# Side-chain changes in a minibinder against a Zn-ribbon domain-containing OB-fold protein

The target was a Zn-ribbon domain-containing OB-fold protein from unclassified Candidatus Bathyarchaeota.

Target sequence: MKQPGPEKVLKEEKIDEEYWKNWEREGGWRPVGWKIVEMNDGPTLNDLKSEHFMIVHRPHANFYHHSYGKVSKFFMGLLEGTLYGTKCPKCGLVYCPPRAHCYNPKCKLQETVWIELPKKGEVYSYTVMAIAWPSMAHLQPLVGAMVRIEGTNTCLPMTMRNVDPEKVNIGLKVNIHIEKKPKGDLLDVYATPAEEPKPPKRTPEELKRFKEDMEKTRAWVKKTFGTK

Starting binder sequence: HDDFFDELHDFFDDFMDNHPHFNNDTMKEFLEELSDFMNDFMEEHGEDFNFKFYVGPEDEDVDMKEQMEWFMMWLHQLFHHMFHHH

Predicted complex (target, then binder):
Amino acid sequence: MKQPGPEKVLKEEKIDEEYWKNWEREGGWRPVGWKIVEMNDGPTLNDLKSEHFMIVHRPHANFYHHSYGKVSKFFMGLLEGTLYGTKCPKCGLVYCPPRAHCYNPKCKLQETVWIELPKKGEVYSYTVMAIAWPSMAHLQPLVGAMVRIEGTNTCLPMTMRNVDPEKVNIGLKVNIHIEKKPKGDLLDVYATPAEEPKPPKRTPEELKRFKEDMEKTRAWVKKTFGTK
Amino acid sequence: HDDFFDELHDFFDDFMDNHPHFNNDTMKEFLEELSDFMNDFMEEHGEDFNFKFYVGPEDEDVDMKEQMEWFMMWLHQLFHHMFHHH
């Protein structure tokens, strides 16, 4: 087997030095730059098929450079404000997160094709995270959701915004948003309610516990980091 | 910090080793065990954190292994974002 050919940089955003200098204040370890490369897809330059890959630059104790591999187009889409998925041409299953090959055993690993998806979906499952770290104190309680994008058979994890944590419900219709200044990771994507939430029915005990937990979280955030 | 992510990776690896078959129940069980892991870690290292997961009703039958891998990618990015101030 022959070695892959050299990479060719097609597009890049150089490391954002101002964000890097302020990353502690700006809330964490997000990509500070990226590049999109064309890689040779065979043992020699002529044998490997070219694929476009997105490489992101993340600050940590060291700089990390990693490729998104076969799912690179999904993240490249986020940079352009486009939500991509993949579709099996044989059975019609639609994936987001994307898959290179169909999951249905009857399709025998049929290669999928990339398609553009609508920025609409519904909450398939959700989590409320009552954590008050300094960099995220203004976002607490944090709502995370597995969102089924309209027309897909899978769910994409993302944060929710503009939602009362007590009122999130399974099946809630959402609008999906991509940050106007995307950084090149999943935190570029979030959801907001597209309809009035219909809180799940809870027993009186469950509702009391839920409200007490949320009140404790809000009070803790206020005590620890002040009022918003 | 680095210890947390090492322990999180160990937790994930252990869970995947003990659950070779993935379904909707596997994802629910994972989130419950993750919540326990997070609460235990925070209790050991801090007093002023309140970390909880609220899990909705049952999910449809999907490729749960891949769903868990994407959820872990999102969670890893989220937690690195949350822990990245010193």

All structures and binding effects described here were predicted by computation, not measured.

## F79L

Predicted engagement of the target by the F79L candidate remained essentially unchanged. In the binder's third helix, F79 had made no stable contact with the target, and leucine only grazed the target's I131. Either hydrophobic side chain seemed acceptable at this fringe position, and the starting design remained the current lead.

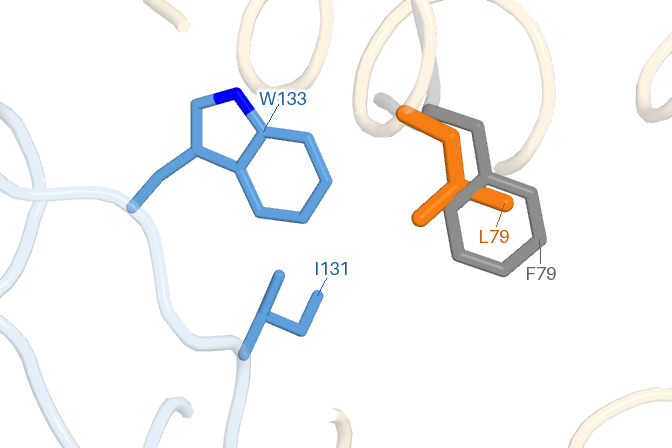
F79L near target residues I131 and W133, with the old side chain in gray, the new one in orange and the target's residues in blue. In every panel, a dashed line is a polar contact in that particular model; only those that persist from model to model count as bonds in the text.

## W70V

For modelled binding to the target, W70V was harmful. From the binder's third helix, tryptophan had lain against the target's V71, F75, P97, P98 and L186, whereas valine reached only P97 and P157. Nearby, the binder's M73 and W74 also lost packing. A small branched side chain probably could not cover the broad nonpolar patch spanned by the indole ring. The change was dropped.

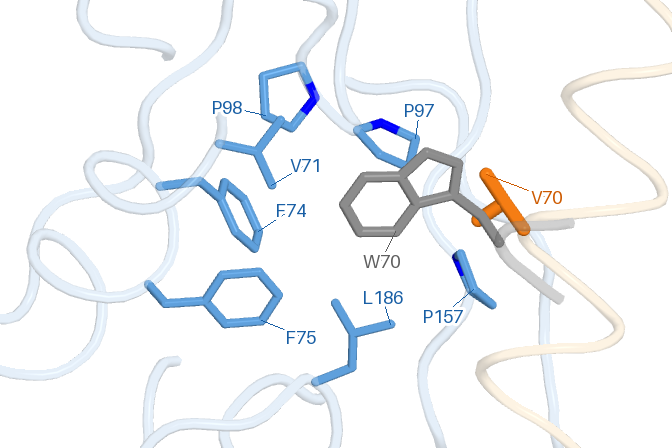
W70V among target residues V71, F74, F75, P97, P98, P157 and L186.

## E58F

In the presence of E58F, predicted binding appeared enhanced. The glutamate, in a binder loop, had lacked a lasting partner. Phenylalanine settled against the target's M146 and C155, and the binder's V62 gained contact with the target's N153. These sulfur-containing side chains offer a polarizable, largely nonpolar surface, which plausibly suited an aromatic ring better than a carboxylate. This candidate became the current lead.

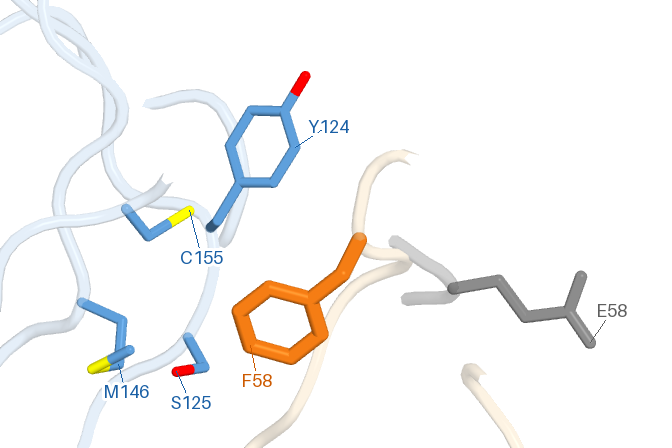
E58F with target residues Y124, S125, M146 and C155, the earlier binder superimposed on the new pose.

## V62I

The predictions marked V62I as neutral for binding the target. Both valine and isoleucine at this binder loop position rested on the target's N153 and T154. The extra carbon found no new partner, and the change was not kept.

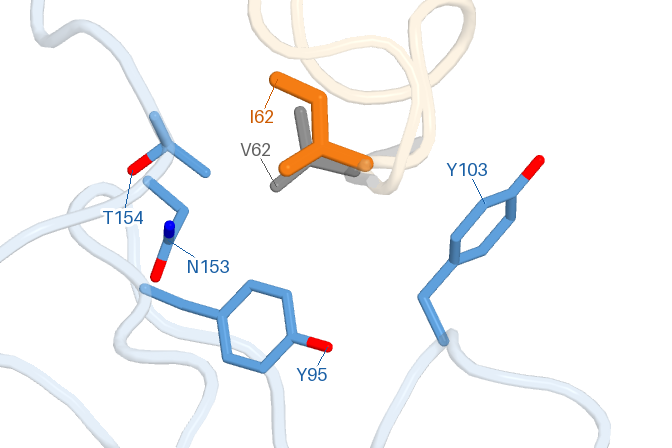
V62I beside target residues Y95, Y103, N153 and T154.

## F71V

Computed engagement of the target by the F71V candidate held about level. In the binder's third helix, valine preserved the contact that phenylalanine had made with the target's M146, while the binder's W70 additionally met the target's F74. A smaller hydrophobic group apparently sufficed here, but the current lead kept F71.

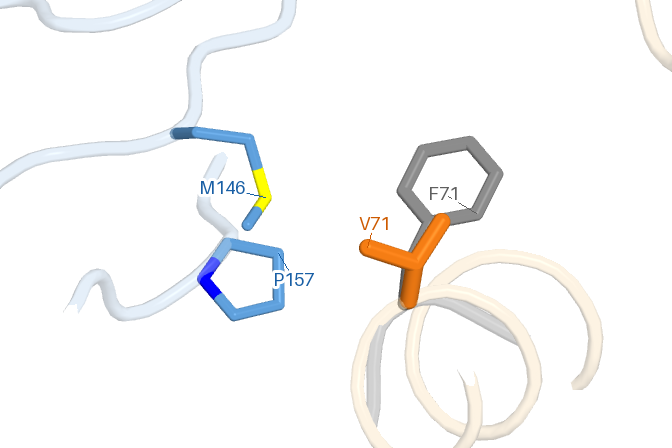
F71V near target residues M146 and P157.

## D59L

For predicted binding, D59L was inconsequential. The aspartate in this binder loop had hydrogen-bonded to the target's N153; leucine instead leaned on the target's Y124 and C155. Meanwhile, the binder's neighboring F58 lost its hold on the target's M146 and C155. Gains and losses may have cancelled as adjacent hydrophobic residues competed for one surface. The aspartate was retained.

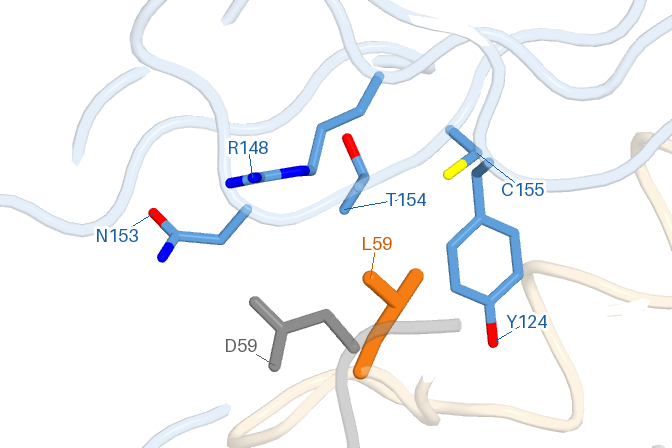
D59L with target residues Y124, R148, N153, T154 and C155.

## Q67H

With Q67H in place, modelled binding appeared diminished. Glutamine, in the binder's third helix, had touched the target's T154 and hydrogen-bonded to the backbone of its C155. Histidine kept both interactions and also reached the target's M146, so the local contacts did not explain the decline. Farther away, the binder's D48 parted from the target's W220. The change was set aside.

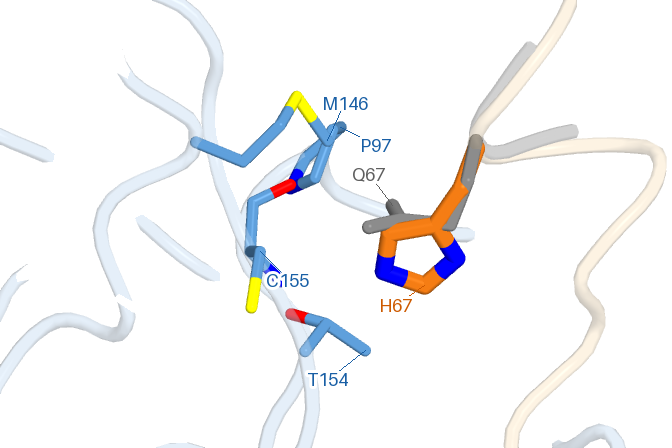
Q67H among target residues P97, M146, T154 and C155.

## M42F

M42F emerged as a predicted winner for binding the target. The methionine, in the binder's second helix, had touched the target's W133 in the starting design but made no consistent contact in the current lead. Phenylalanine lay against W133, perhaps because a rigid ring met the indole more reliably than a flexible chain. The binder's F51, V62 and Q77 also gained contacts with the target's T127, Y95 and L187, respectively. M42F joined E58F in the current lead.

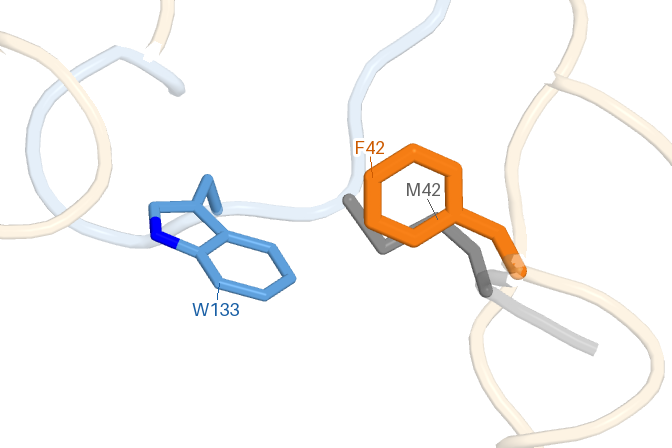
M42F next to target residue W133.

## F53I

Predicted engagement of the target by the F53I candidate waned. On the binder's strand, phenylalanine had pressed against the target's Y126 and T127, which isoleucine merely brushed. Although isoleucine generally suits strands, it probably lacked the reach and flat face needed here. The current lead kept F53.

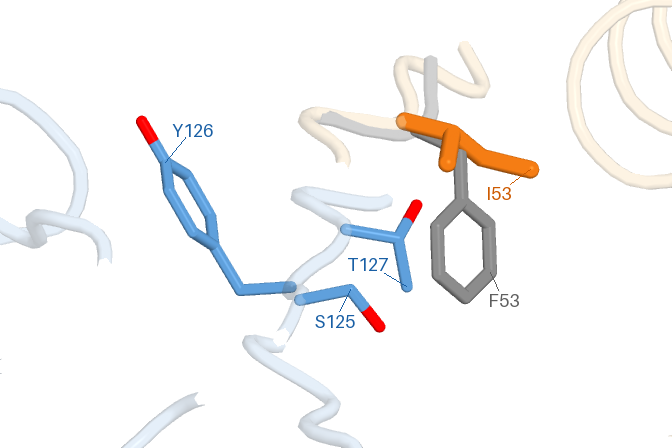
F53I alongside target residues S125, Y126 and T127.

## L31A

For computed binding to the target, L31A was strongly beneficial. Neither leucine nor alanine at this position in the binder's second helix made a sustained target contact. Elsewhere, the binder's V55, M68 and W70 gained packing against the target's S125, M146 and P157, respectively, while the losses included a salt bridge from binder D63 to target R99.

Removing bulk may have let the binder's helices and strand settle differently, although the contacts alone did not account for so large an effect. L31A was carried forward with E58F and M42F.

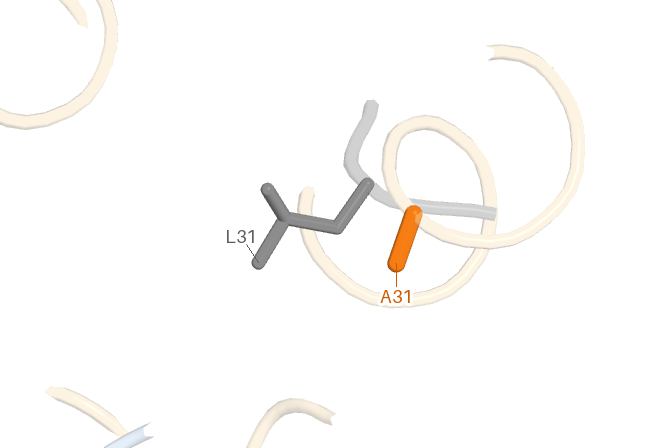
L31A in the binder, with no target residue near enough to be drawn.

## Y54F

In the presence of Y54F, predicted binding appeared unaffected. Both residues, on the binder's strand, formed a backbone hydrogen bond with the target's Y126 and lay against its Y126 and F210. The tyrosine hydroxyl therefore seemed dispensable, but its removal offered no advantage and was not adopted.

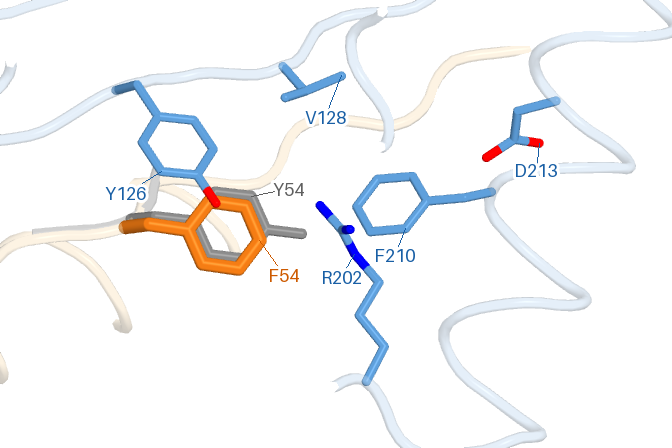
Y54F with target residues Y126, V128, R202, F210 and D213.

## E47D

By prediction, E47D counted as neutral for binding the target. Glutamate in this binder loop had hydrogen-bonded to the target's W133, which the shorter aspartate scarcely reached. That bond may have been worth little, as is common where water competes for polar groups. The current lead stood.

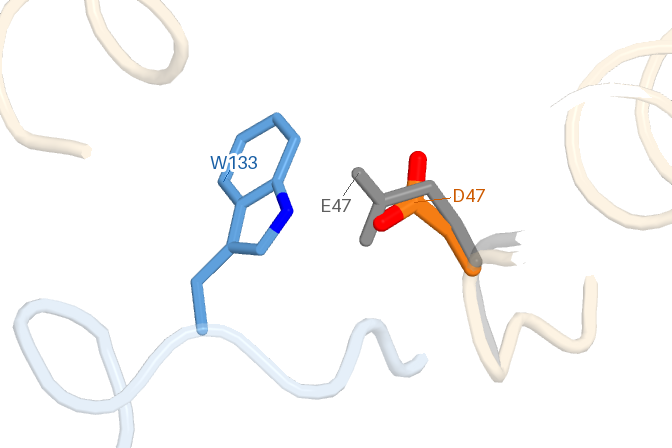
E47D near target residue W133.

## F58D

Modelled engagement of the target by the F58D candidate weakened. In the current lead, this loop phenylalanine had covered the target's Y124, S125, M146 and C155; aspartate held on to none of them. New salt bridges from the binder's D59 and D63 to the target's R148 and R99, respectively, did not make up the difference. As with the original glutamate, a carboxylate seemed poorly matched to this patch, and F58 stayed.

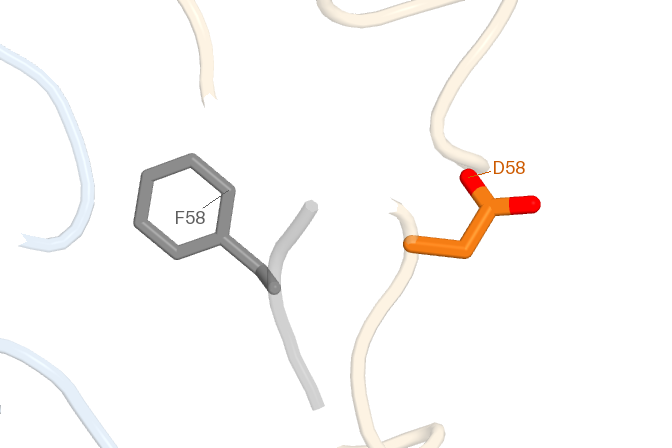
F58D with the earlier binder superimposed on the new pose and no target residue near enough to be drawn.

## D63T

For predicted binding, D63T made little difference. Aspartate in this binder loop had rested on the target's Y103, and threonine touched both that residue and the target's R99. The salt bridge to R99 was already absent from the current lead, which may explain why the charge was expendable. The change was not taken up.

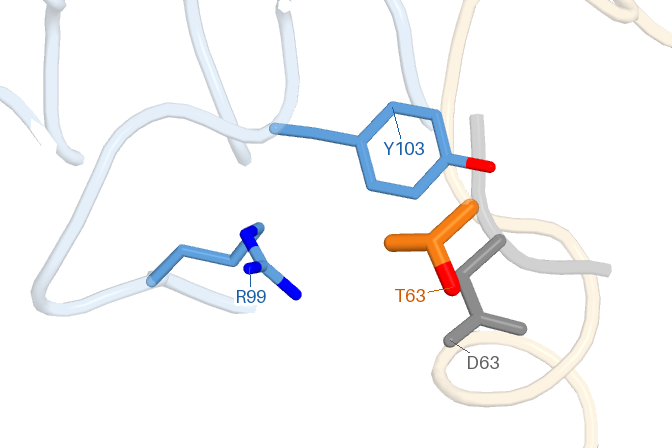
D63T beside target residues R99 and Y103.

## M73Y

With M73Y present, computed binding appeared much the same. In the binder's third helix, tyrosine preserved methionine's contact with the target's L186 and added a hydrogen bond to its R58. However, the binder's W70 lost contact with the target's V71 and F75, and binder M68 with target M146, possibly offsetting the gain. The methionine was retained.

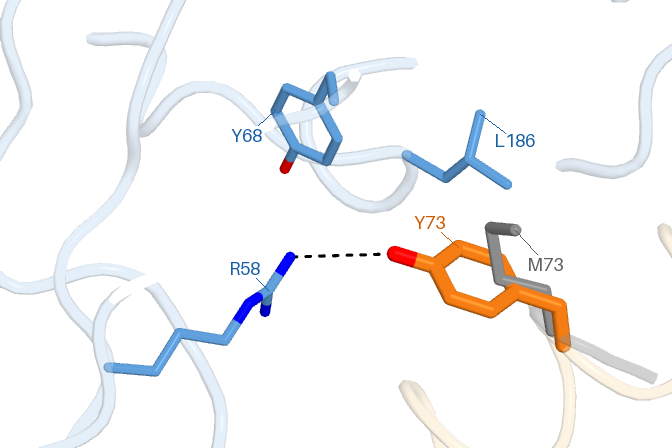
M73Y with target residues R58, Y68 and L186.

## The final design and what the target favored

The best design combined L31A, M42F and E58F. It was predicted to bind far better than the starting design, and its interface was modelled with confidence.

Final binder sequence: HDDFFDELHDFFDDFMDNHPHFNNDTMKEFAEELSDFMNDFFEEHGEDFNFKFYVGPFDEDVDMKEQMEWFMMWLHQLFHHMFHHH

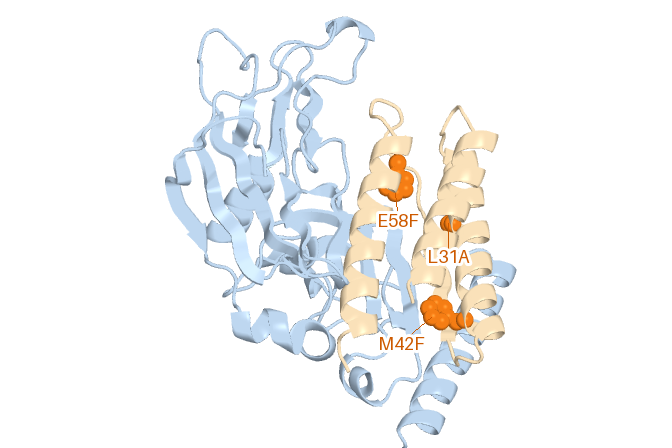
The whole final complex, with the target in pale blue, the binder in pale orange and the side chains that differ from the start as orange spheres.

The predictions favored a binder that paired a strand with the target and laid a hydrophobic helix alongside it. Binder residues D48, N50, K52, Y54 and G56 made backbone hydrogen bonds along the target from A132 to Y124. In the third helix, binder W70, W74, L78 and M82 covered largely nonpolar target surface, although only W70 among these was varied.

Large aromatic side chains were preferred at several binder positions: tryptophan at 70 against the target's patch around P97 and L186, phenylalanine at 53 over its Y126 and T127, and phenylalanine at 58 against its M146 and C155. Phenylalanine was also favored at binder position 42, though its contact with the target's W133 was not evident in the final model. Glutamine was preferred to histidine at binder position 67, and alanine was strongly preferred to leucine at 31, away from the interface.

On these predictions, the changes to avoid were replacing the rings at binder positions 53 and 70 with smaller branched groups and placing an acidic residue at 58. Binder positions 47, 54, 59, 62, 63, 71, 73 and 79 tolerated the substitutions tried. Added hydrogen bonds or salt bridges brought no predicted gain in the candidates that also gave up much of the packing of the binder's F58 or W70.